# Designing a minibinder against ribosomal RNA small subunit methyltransferase J

The target is ribosomal RNA small subunit methyltransferase J from Pseudomonadota.

Target sequence: MANRYQLVATPNRLELQDSLDPKVGAVYVDFVEGKARHRLLFGGGKGQDLAKAIGLHKLKTPQVLDATAGLGREAFVLASLGCQVTLLERSPIVHALLADGLQRAAATHEAQLTSIISRMHLQHDDALSWLASPNFTPDVVYLDPMFPERQKSALVQKDMRFLQELVGDDPDAGELLDLARRVAKHRVTVKRPRLAPELADLKPAFVISGKAVRYDVYLPYHF

Starting minibinder: MKVESEYVGTFKFEIESENPKELLSKYFEKFLELYNFLREKGKVNAVFKFSNPEKDDKRIKVTVTITIEAPKELEKEVLEKMSKFRP

Structure prediction before any mutation:
């Protein structure tokens, strides 16, 4: 049986490759030269919307739990904005890709980048389990659940297609939101595709809408 | 003295489990520990592959294949590590 997906470890980086579709490039995390770093250096707007959604105008240096870290792109933006970010990722493959990216970024010893990375704290952990028995009370819980509807956007982004095919469906997003609202001190921020339905059909307290994505903001139950 | 990386070996492990993802993740974690250890010592390339899952009633079969290239001076250590390679 031919292996479709392979994890390739090179001196330069850890990559996930789809051996059956040569049109799809490798998936890897790159905070040094990748899209996240490029947006930090040359882009704007997305950081502003996320900052509003997290409540940075009220919270100085918030502790953010990124419960669905994935490839760490939003966590990198949050850390670049000054947040202390704990990243949870349960997939051993995705966790390894993310850990490798963080390690390579730290190894550059570039002051700006290493400062950002020092605020990112990766854990190989399940979000439902963590939220059911939290080690600390985050100021904000950030959720970016994968959606079945995004898988119909064929070839929109290669890394999303790979990730969806490899990891399968997300955990029960409603249960995740419910636990997050029990744990967060100030708010739960949920990233959604702009036109996606509200998570678990629950109305957020307010919404920050961007070009392609939106942030649905929920208040914790004890607020 | 360092030399260019050479093929060392291909190592296969057959997994049959009701929950192969958990066991696969343990193999993957051991693979990463080995790779990180070796990359500090030389120019190492390693490939971790897994087959498509095959269902047989409640059991799921997956084959893990690890291919390693390393400098010749690391060959013995790679072979030793791989002979003990178990989650």
């Amino acid at each position: 049986m031919a292996n479709r997906y392979q994890l390739v470890a090179t001196p330069n980086r850890l990559e996930l490759q789809d051996s059956l579709d040569p049109k799809v490039g490798a998936v890897y995390v790159d905070f040094v030269e990748g899209k996240a770093r490029h947006r930090l250096l040359f882009g704007g707007g997305k950081g502003q919307d996320l900052a509003k959604a997290i409540g940075l105008h009220k919270l100085k240096t918030p502790q953010v739990l990124d419960a669905t870290a994935g490839l760490g792109r939003e966590a990198f933006v949050l850390a670049s904005l000054g947040c202390q970010v704990t990243l949870l990722e349960r997939s051993p493959i995705v966790h390894a890709l993310l850990a490798d990216g963080l390690q390579r970024a730290a190894a550059t010893h570039e002051a700006q980048l290493t400062s950002i990375i020092s605020r990112m704290h990766l854990q190989h952990d399940d979000a439902l389990s963590w939220l059911a028995s939290p080690n600390f009370t985050p100021d904000v819980v950030y959720l970016d659940p994968m959606f079945p509807e995004r898988q119909k956007s064929a070839l929109v982004q290669k890394d999303m297609r790979f990730l969806q095919e490899l990891v399968g469906d997300d955990p029960d997003a409603g249960e995740l939101l419910d636990l997050a609202r029990r744990v967060a001190k100030h708010r739960v921020t949920v990233k959604r595709p702009r036109l996606a339905p509200e998570l678990a059909d629950l109305k957020p307290a307010f919404v920050i809408s961007g070009k392609a994505v939106r942030y649905d903001v929920y208040l914790p139950y004890h607020f | 003295m360092k030399v260019e990386s050479e093929y060392v070996g291909t190592f296969k492990f057959e997994i049959e489990s009701e929950n192969p993802k958990e066991l696969l993740s343990k193999y993957f974690e051991k693979f990463l520990e080995l790779y990180n250890f070796l990359r500090e010592k030389g120019k190492v390339n390693a490939v971790f592959k897994f087959s498509n899952p095959e269902k047989d009633d409640k059991r799921i079969k997956v084959t893990v294949t690890i291919t390693i290239e390393a400098p010749k001076e690391l060959e013995k250590e790679v072979l030793e590590k791989m002979s003990k390679f178990r989650p």

All structures and outcomes described here are computational predictions, plausible but not verified by measurement.

## The binder's first helix and second strand

The first design changes Leu24 to Tyr in the binder's first helix, and it is inferior to the start by the score. Neither sequence takes up a reliable position on the target, so no contact explains the difference. Leu24 stays.

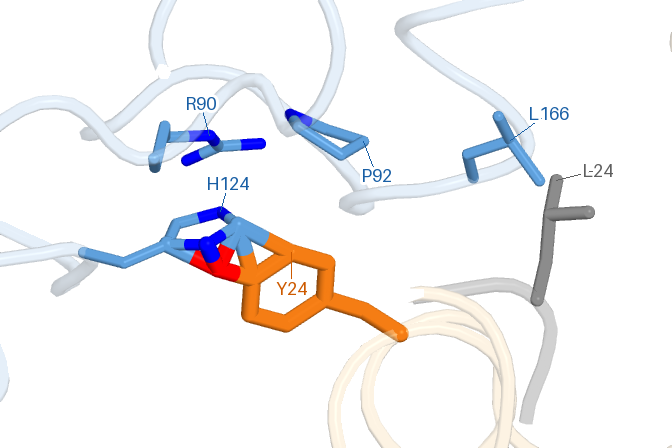
Leu24 to Tyr near target Pro92 and Leu166, with the old binder laid onto the new pose (old side chain gray, new orange, target residues blue). Here and below, any dashes link polar atoms that lie close in one sampled model; a bond that most other predictions lack is treated as absent in the text.

Changing Asn36 to Thr in the helix and Phe50 to Glu in the second strand gives a better predicted binder, which becomes the best design so far. A definite binding mode appears. Glu50 hydrogen-bonds through its backbone to the target's Asn3, lies against Met160, Phe162 and Leu163, and bonds to the target backbone from Arg161 to Leu163. A carboxylate suits exposed backbone amides, which phenylalanine cannot satisfy. Thr36 has no lasting contact, although neither edit is tested alone.

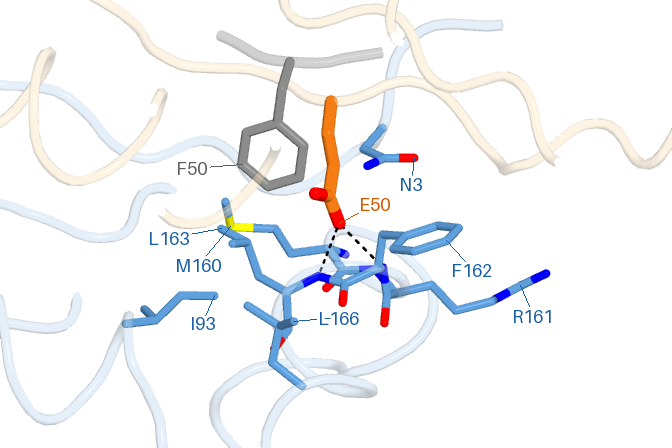
Phe50 to Glu, with target Asn3 and Met160 through Leu163.

Leu24 to Val, together with Pro53 to Tyr in the loop after the strand, comes out far behind in the prediction and is discarded. Both original residues rest on the target's Phe162, and Leu24 also reaches Leu163. The variant has no dependable placement, perhaps because valine shortens the helix's reach or because the loop loses proline's rigidity.

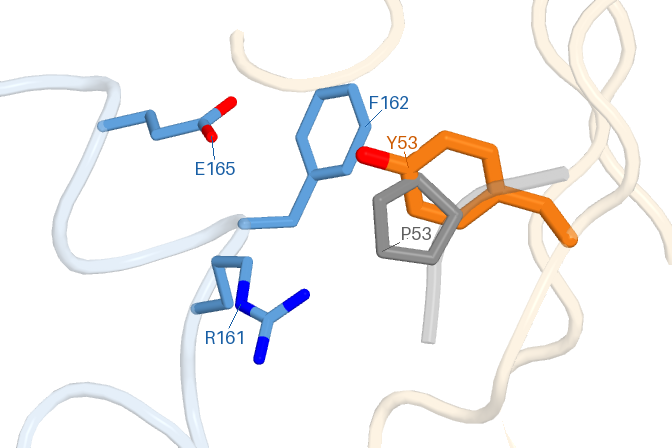
Pro53 to Tyr near target Arg161, Phe162 and Glu165, with the variant laid onto the earlier design's pose.

Lys49 to Gln, in the strand, is predicted to be beneficial and is carried forward. Lysine leans on the target's Gln6. Glutamine keeps that contact, touches Ala2 and hydrogen-bonds to the backbone of Asn3. Its amide can both donate and accept hydrogen bonds, which may suit this polar stretch.

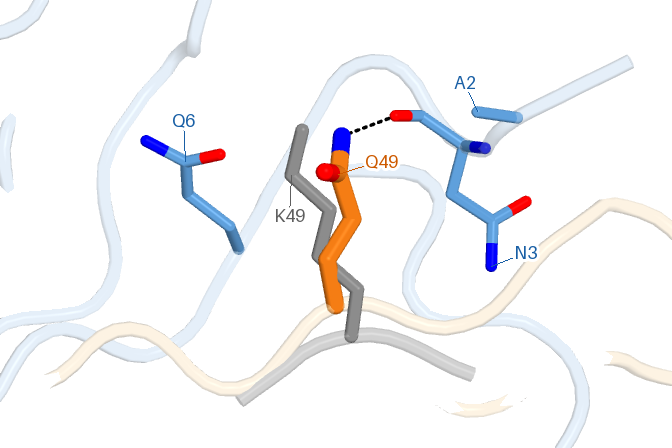
Lys49 to Gln, with target Ala2, Asn3 and Gln6.

Pro20 to Ala, at the start of the helix, yields a poorer predicted binder, so proline remains. Proline has no consistent target contact here, and alanine only grazes the target's Phe162, while the binder's Val3 loses touch with target Pro11. The cost may be structural, since proline often favors the first turn of a helix.

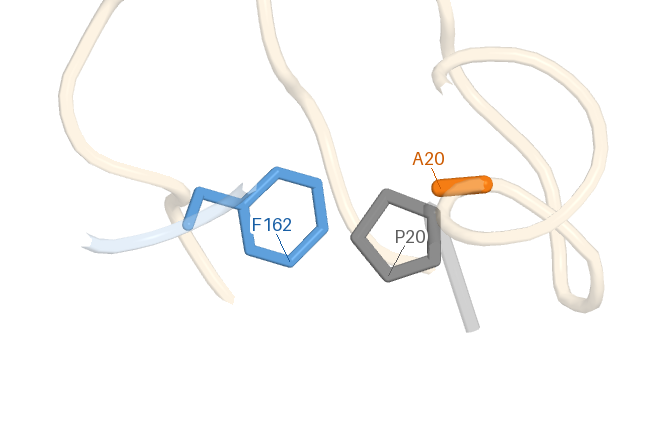
Pro20 to Ala, with target Phe162.

## The strand pairing and the helix's far end

The design with Ala46 to Pro and Gln49 to Phe is greatly inferior by the score and is dropped. Ala46 pairs its backbone with the target's Ala9, and Gln49 bonds to the backbone of target Asn3. The variant cannot be placed with confidence. Proline lacks an amide hydrogen and distorts strands, while phenylalanine has no polar side-chain group, so either could be responsible.

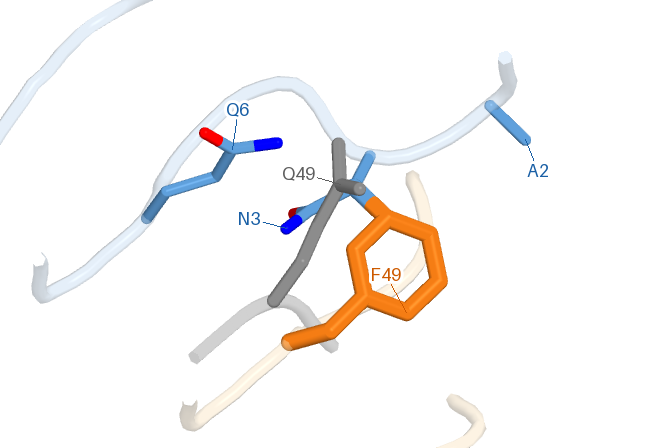
Gln49 to Phe, with target Ala2, Asn3 and Gln6.

Tyr35 to Lys in the helix, with Gly42 to Tyr in the following loop, makes a much poorer predicted binder and is not kept. Tyr35 rests on the target's Ala9, Leu14 and Asp100 and hydrogen-bonds to that aspartate, whereas Gly42 just brushes target Pro11. No reliable binding mode survives. Lysine could pair with Asp100 but lacks the ring's broad surface, and replacing glycine may strain the loop.

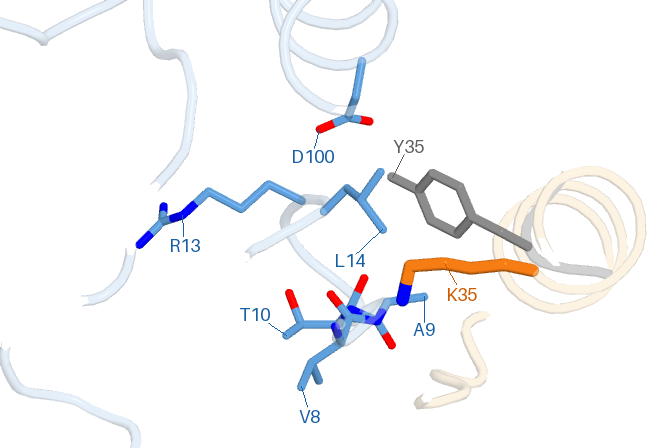
Tyr35 to Lys among target Ala9, Leu14 and Asp100, with the variant laid onto the earlier design's pose.

Ala46 to Leu is predicted to be neutral, and alanine is retained. Both residues make the backbone bond to the target's Ala9, so the main chain appears to matter most here. The binder's Tyr35 trades its contacts with target Leu14 and Asp100 for a bond to the backbone of Thr10, at no evident net cost.

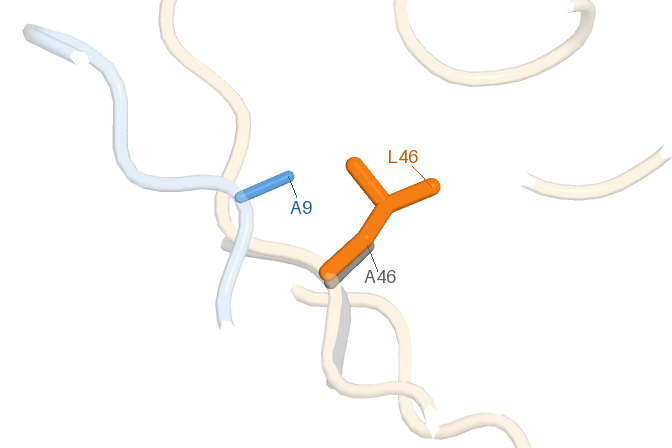
Ala46 to Leu, with target Ala9.

Val44 to Ala, in the loop before the strand, comes out ahead in the prediction and joins the best design so far. Either residue only skims the target's Ala9, Thr10 and Pro11. The binder's Lys21 loses contact with target Leu166, and Glu50 loses a bond to target Asn3 and its packing on Phe162. The contacts do not account for the gain.

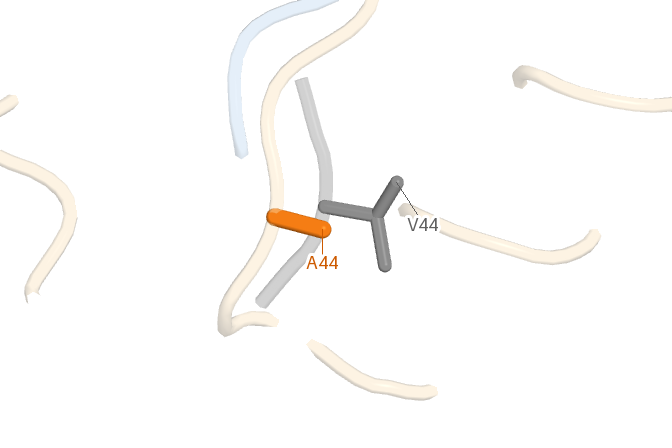
Val44 to Ala, with no target residue close enough to be drawn.

Tyr35 to Leu with Phe48 to Tyr, in the strand, is predicted to be strongly deleterious and is rejected. Leucine still meets the target's Ala9 and Leu14, but gives up tyrosine's contact with Arg13 and its hydrogen bonds to Asp100 and the Leu14 backbone. The binder's Phe31 also leaves target Leu7 and Ala9. Position 48 keeps its backbone pairing with Leu7, which points toward Tyr35 without clearing the added hydroxyl at 48.

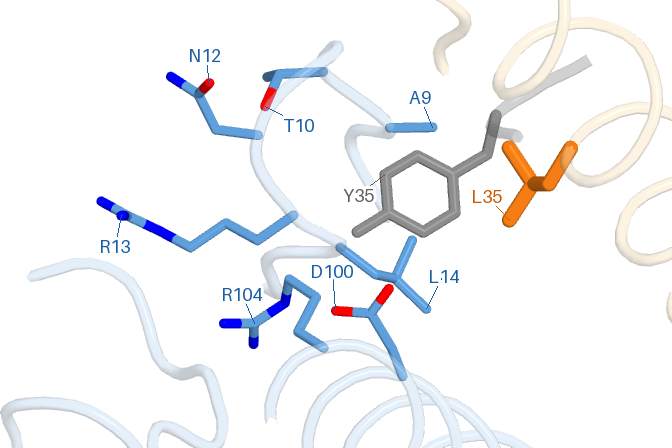
Tyr35 to Leu, with target Ala9, Arg13, Leu14 and Asp100.

## The target's N-terminus and Asp100

With Asn52 to Tyr, in the loop after the strand, the design falls far behind in the prediction and is set aside. Asparagine pairs its backbone with the target's Met1, whereas tyrosine lies against target Arg161. The backbone bond between binder Glu50 and target Asn3 also disappears, suggesting that the bulky ring disturbs this end of the strand pairing.

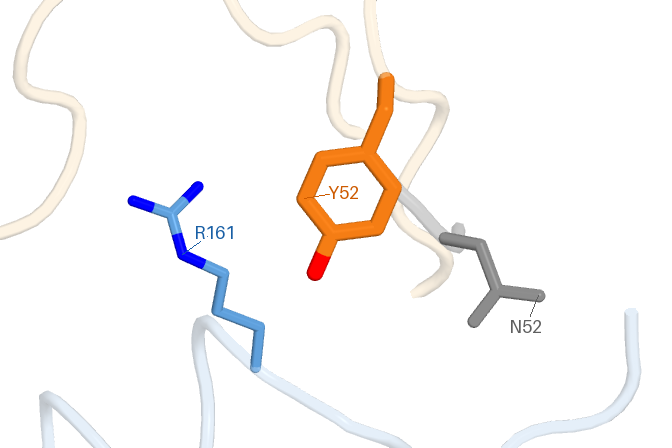
Asn52 to Tyr beside target Arg161, with the old binder laid onto the new pose.

Returning Gln49 to Lys leaves the design about level by the score, and glutamine stays. Lysine keeps the packing on the target's Gln6 without the hydrogen bond to it, while the binder's Lys21 picks up target Glu165 and Leu166. Glutamine's earlier advantage therefore seems to depend on its surroundings.

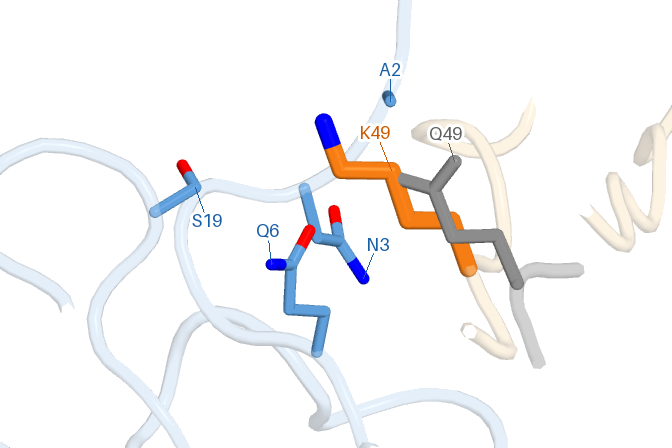
Gln49 to Lys, with target Ala2, Asn3 and Gln6.

Arg39 to Lys in the helix, combined with Phe48 to Val, produces a far poorer predicted binder and is abandoned. Arginine forms a salt bridge with the target's Asp100 and a hydrogen bond to Gln103, despite the nearby positive charge of Arg104. Lysine hardly reaches Asp100 or Gln103, so charge alone seems not to replace the longer, branched guanidinium side chain. Val48 still pairs with target Leu7 and packs against it, but its smaller size may share the blame.

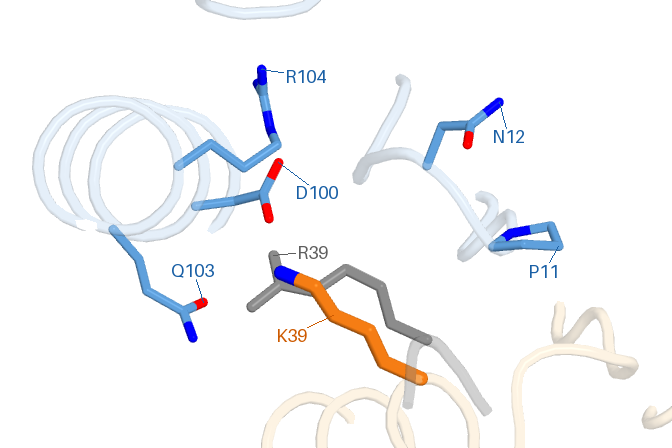
Arg39 to Lys, with target Asp100, Gln103 and Arg104.

## The surface around the target's Pro92 and Phe162

Leu24 to Tyr together with Phe28 to Val, one helical turn apart, is superior by the score, and both edits are kept. Leu24 by now has no persistent contact, but tyrosine spans the target's Pro92, Phe162 and Leu166. Valine retains only Pro92 from phenylalanine's contacts with target Leu7, Pro92, Ile93 and Ala96. The binder's Ser25 and Phe31 gain target Pro92 and Leu14, respectively. Tyr24 was unfavorable in the starting sequence, so it may need either an established binding mode or the room that valine leaves.

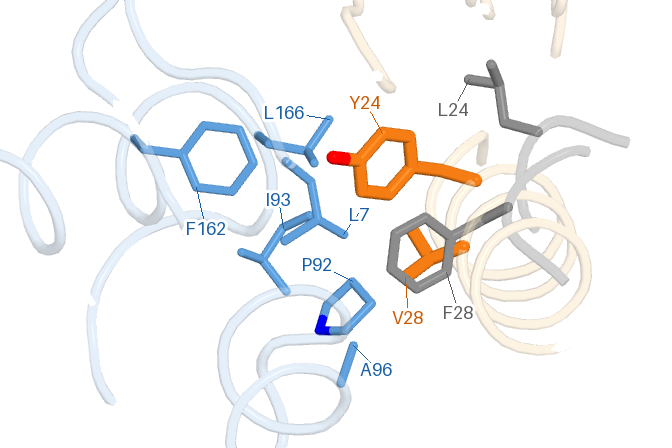
Phe28 to Val and Leu24 to Tyr, with target Pro92, Ile93, Phe162 and Leu166.

Ser25 to Asp, in the helix, makes no appreciable difference in the prediction and is not adopted. Aspartate keeps serine's contact with the target's Pro92 and adds His124, but forms no hydrogen bond. Target Leu166 exchanges the binder's Tyr24 for Ile60, and these shifts may cancel.

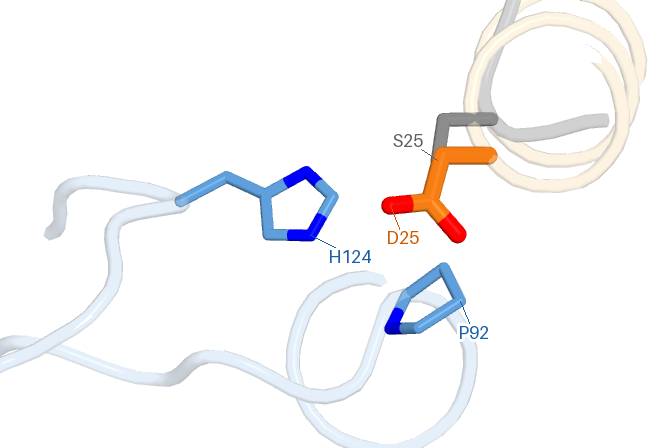
Ser25 to Asp, with target Pro92 and His124.

Ser25 to Leu with Phe48 to Ile is markedly inferior by the score, and neither is retained. Leucine touches the target's Pro92 and His124, as aspartate did, and isoleucine preserves the pairing and packing with target Leu7. However, the binder's Tyr24 comes away from target Phe162 and Leu166, and Lys21 from Val167. Either edit might reposition the helix, leucine through its bulk or isoleucine by reshaping the packing beside it.

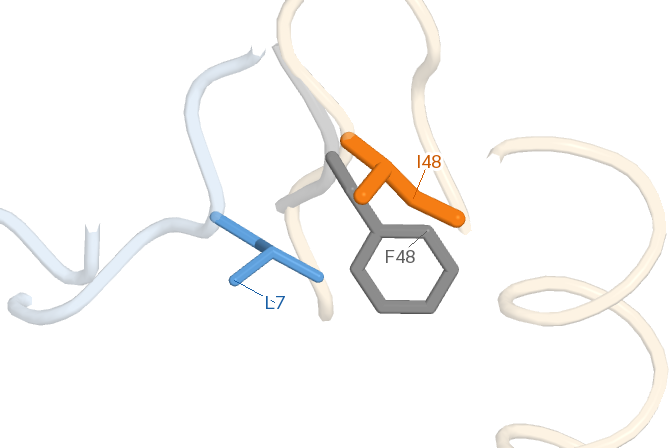
Phe48 to Ile, with target Leu7.

Leu32 to Val in the helix and Asn52 to Glu in the loop give a better predicted binder, the new best design so far. Position 32 remains marginal, brushing the target's Leu14 and Ala96. Glu52 gives up the backbone bond to target Met1, which is evidently dispensable, and sits near the like-charged Glu165. The gain may instead arise elsewhere: binder Lys21 now bonds to the backbone of target Arg90, and Glu50 bonds to and packs against target Tyr5. Which edit causes this is unresolved.

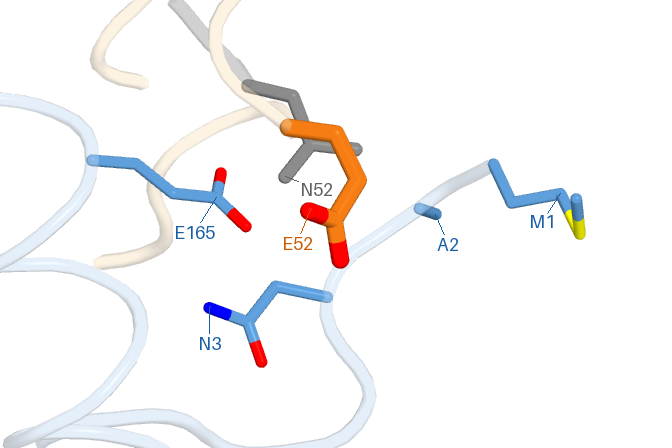
Asn52 to Glu, with target Met1, Asn3 and Glu165.

Phe48 to Tyr with Glu50 to Gln is predicted to be deleterious, so the preceding design stands. Tyrosine keeps the contacts with the target's Leu7 but loses Ile93, perhaps because a hydroxyl fits poorly on that nonpolar surface. Glutamine has only a backbone bond to target Asn3, where glutamate bonds to Asn3 and Tyr5 and rests on Tyr5 and Phe162. Binder Lys21 also loses target Arg90, and Tyr24 loses target Phe162.

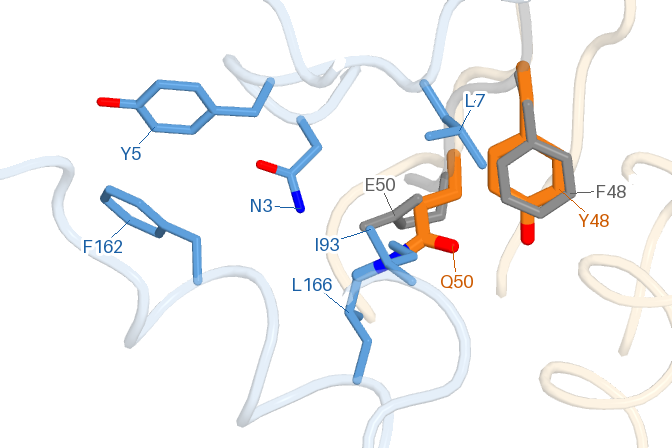
Glu50 to Gln and Phe48 to Tyr, with target Asn3, Tyr5, Leu7, Ile93 and Phe162.

## The assembled interface

The best design overall is the one that introduces Val32 and Glu52, and it also carries Tyr24, Val28, Thr36, Ala44, Gln49 and Glu50. It is far superior to the start by the score, and its interface is predicted with confidence.

Final sequence: MKVESEYVGTFKFEIESENPKELYSKYVEKFVELYTFLREKGKANAVFQESEPEKDDKRIKVTVTITIEAPKELEKEVLEKMSKFRP

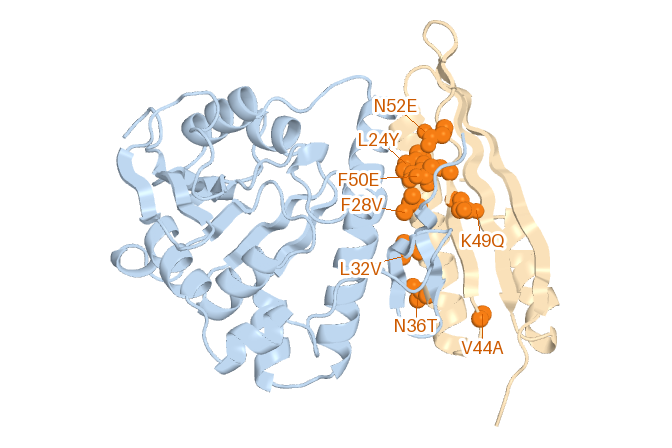
The final complex, with the target pale blue, the binder pale orange and side chains that differ from the start as orange spheres.

The predictions favor a binder that lays a strand along the target's N-terminal strand, with binder positions 46 and 48 pairing with the backbones of target Ala9 and Leu7. Position 46 accepts alanine or leucine, and 49 accepts glutamine or lysine beside target Gln6. Phenylalanine at 48 covers target Leu7 and Ile93. Every design replacing it falls behind, though each also carries another edit. Glutamate is favored at 50, where it hydrogen-bonds to target Asn3 and Tyr5.

Along the binder's helix, the predictions favor tyrosine at 24 with valine at 28, covering target Pro92, Ile93, Phe162 and Leu166. Phe31 covers target Leu7 and Ala9, and Lys21 reaches the backbone of target Arg90. The far end calls for Tyr35, which combines an aromatic surface with a hydrogen bond to target Asp100, and Arg39, which engages Asp100 and Gln103. Binder Pro20, Pro53 and Ile60 add nonpolar contact with target Leu166.

The predictions argue against tyrosine at 52 and alanine at 20, each tested alone. Paired edits also caution against proline in the pairing strand, bulky aromatics at loop positions 42 and 53, and replacing Tyr35 or Arg39 with side chains that keep only part of their chemistry.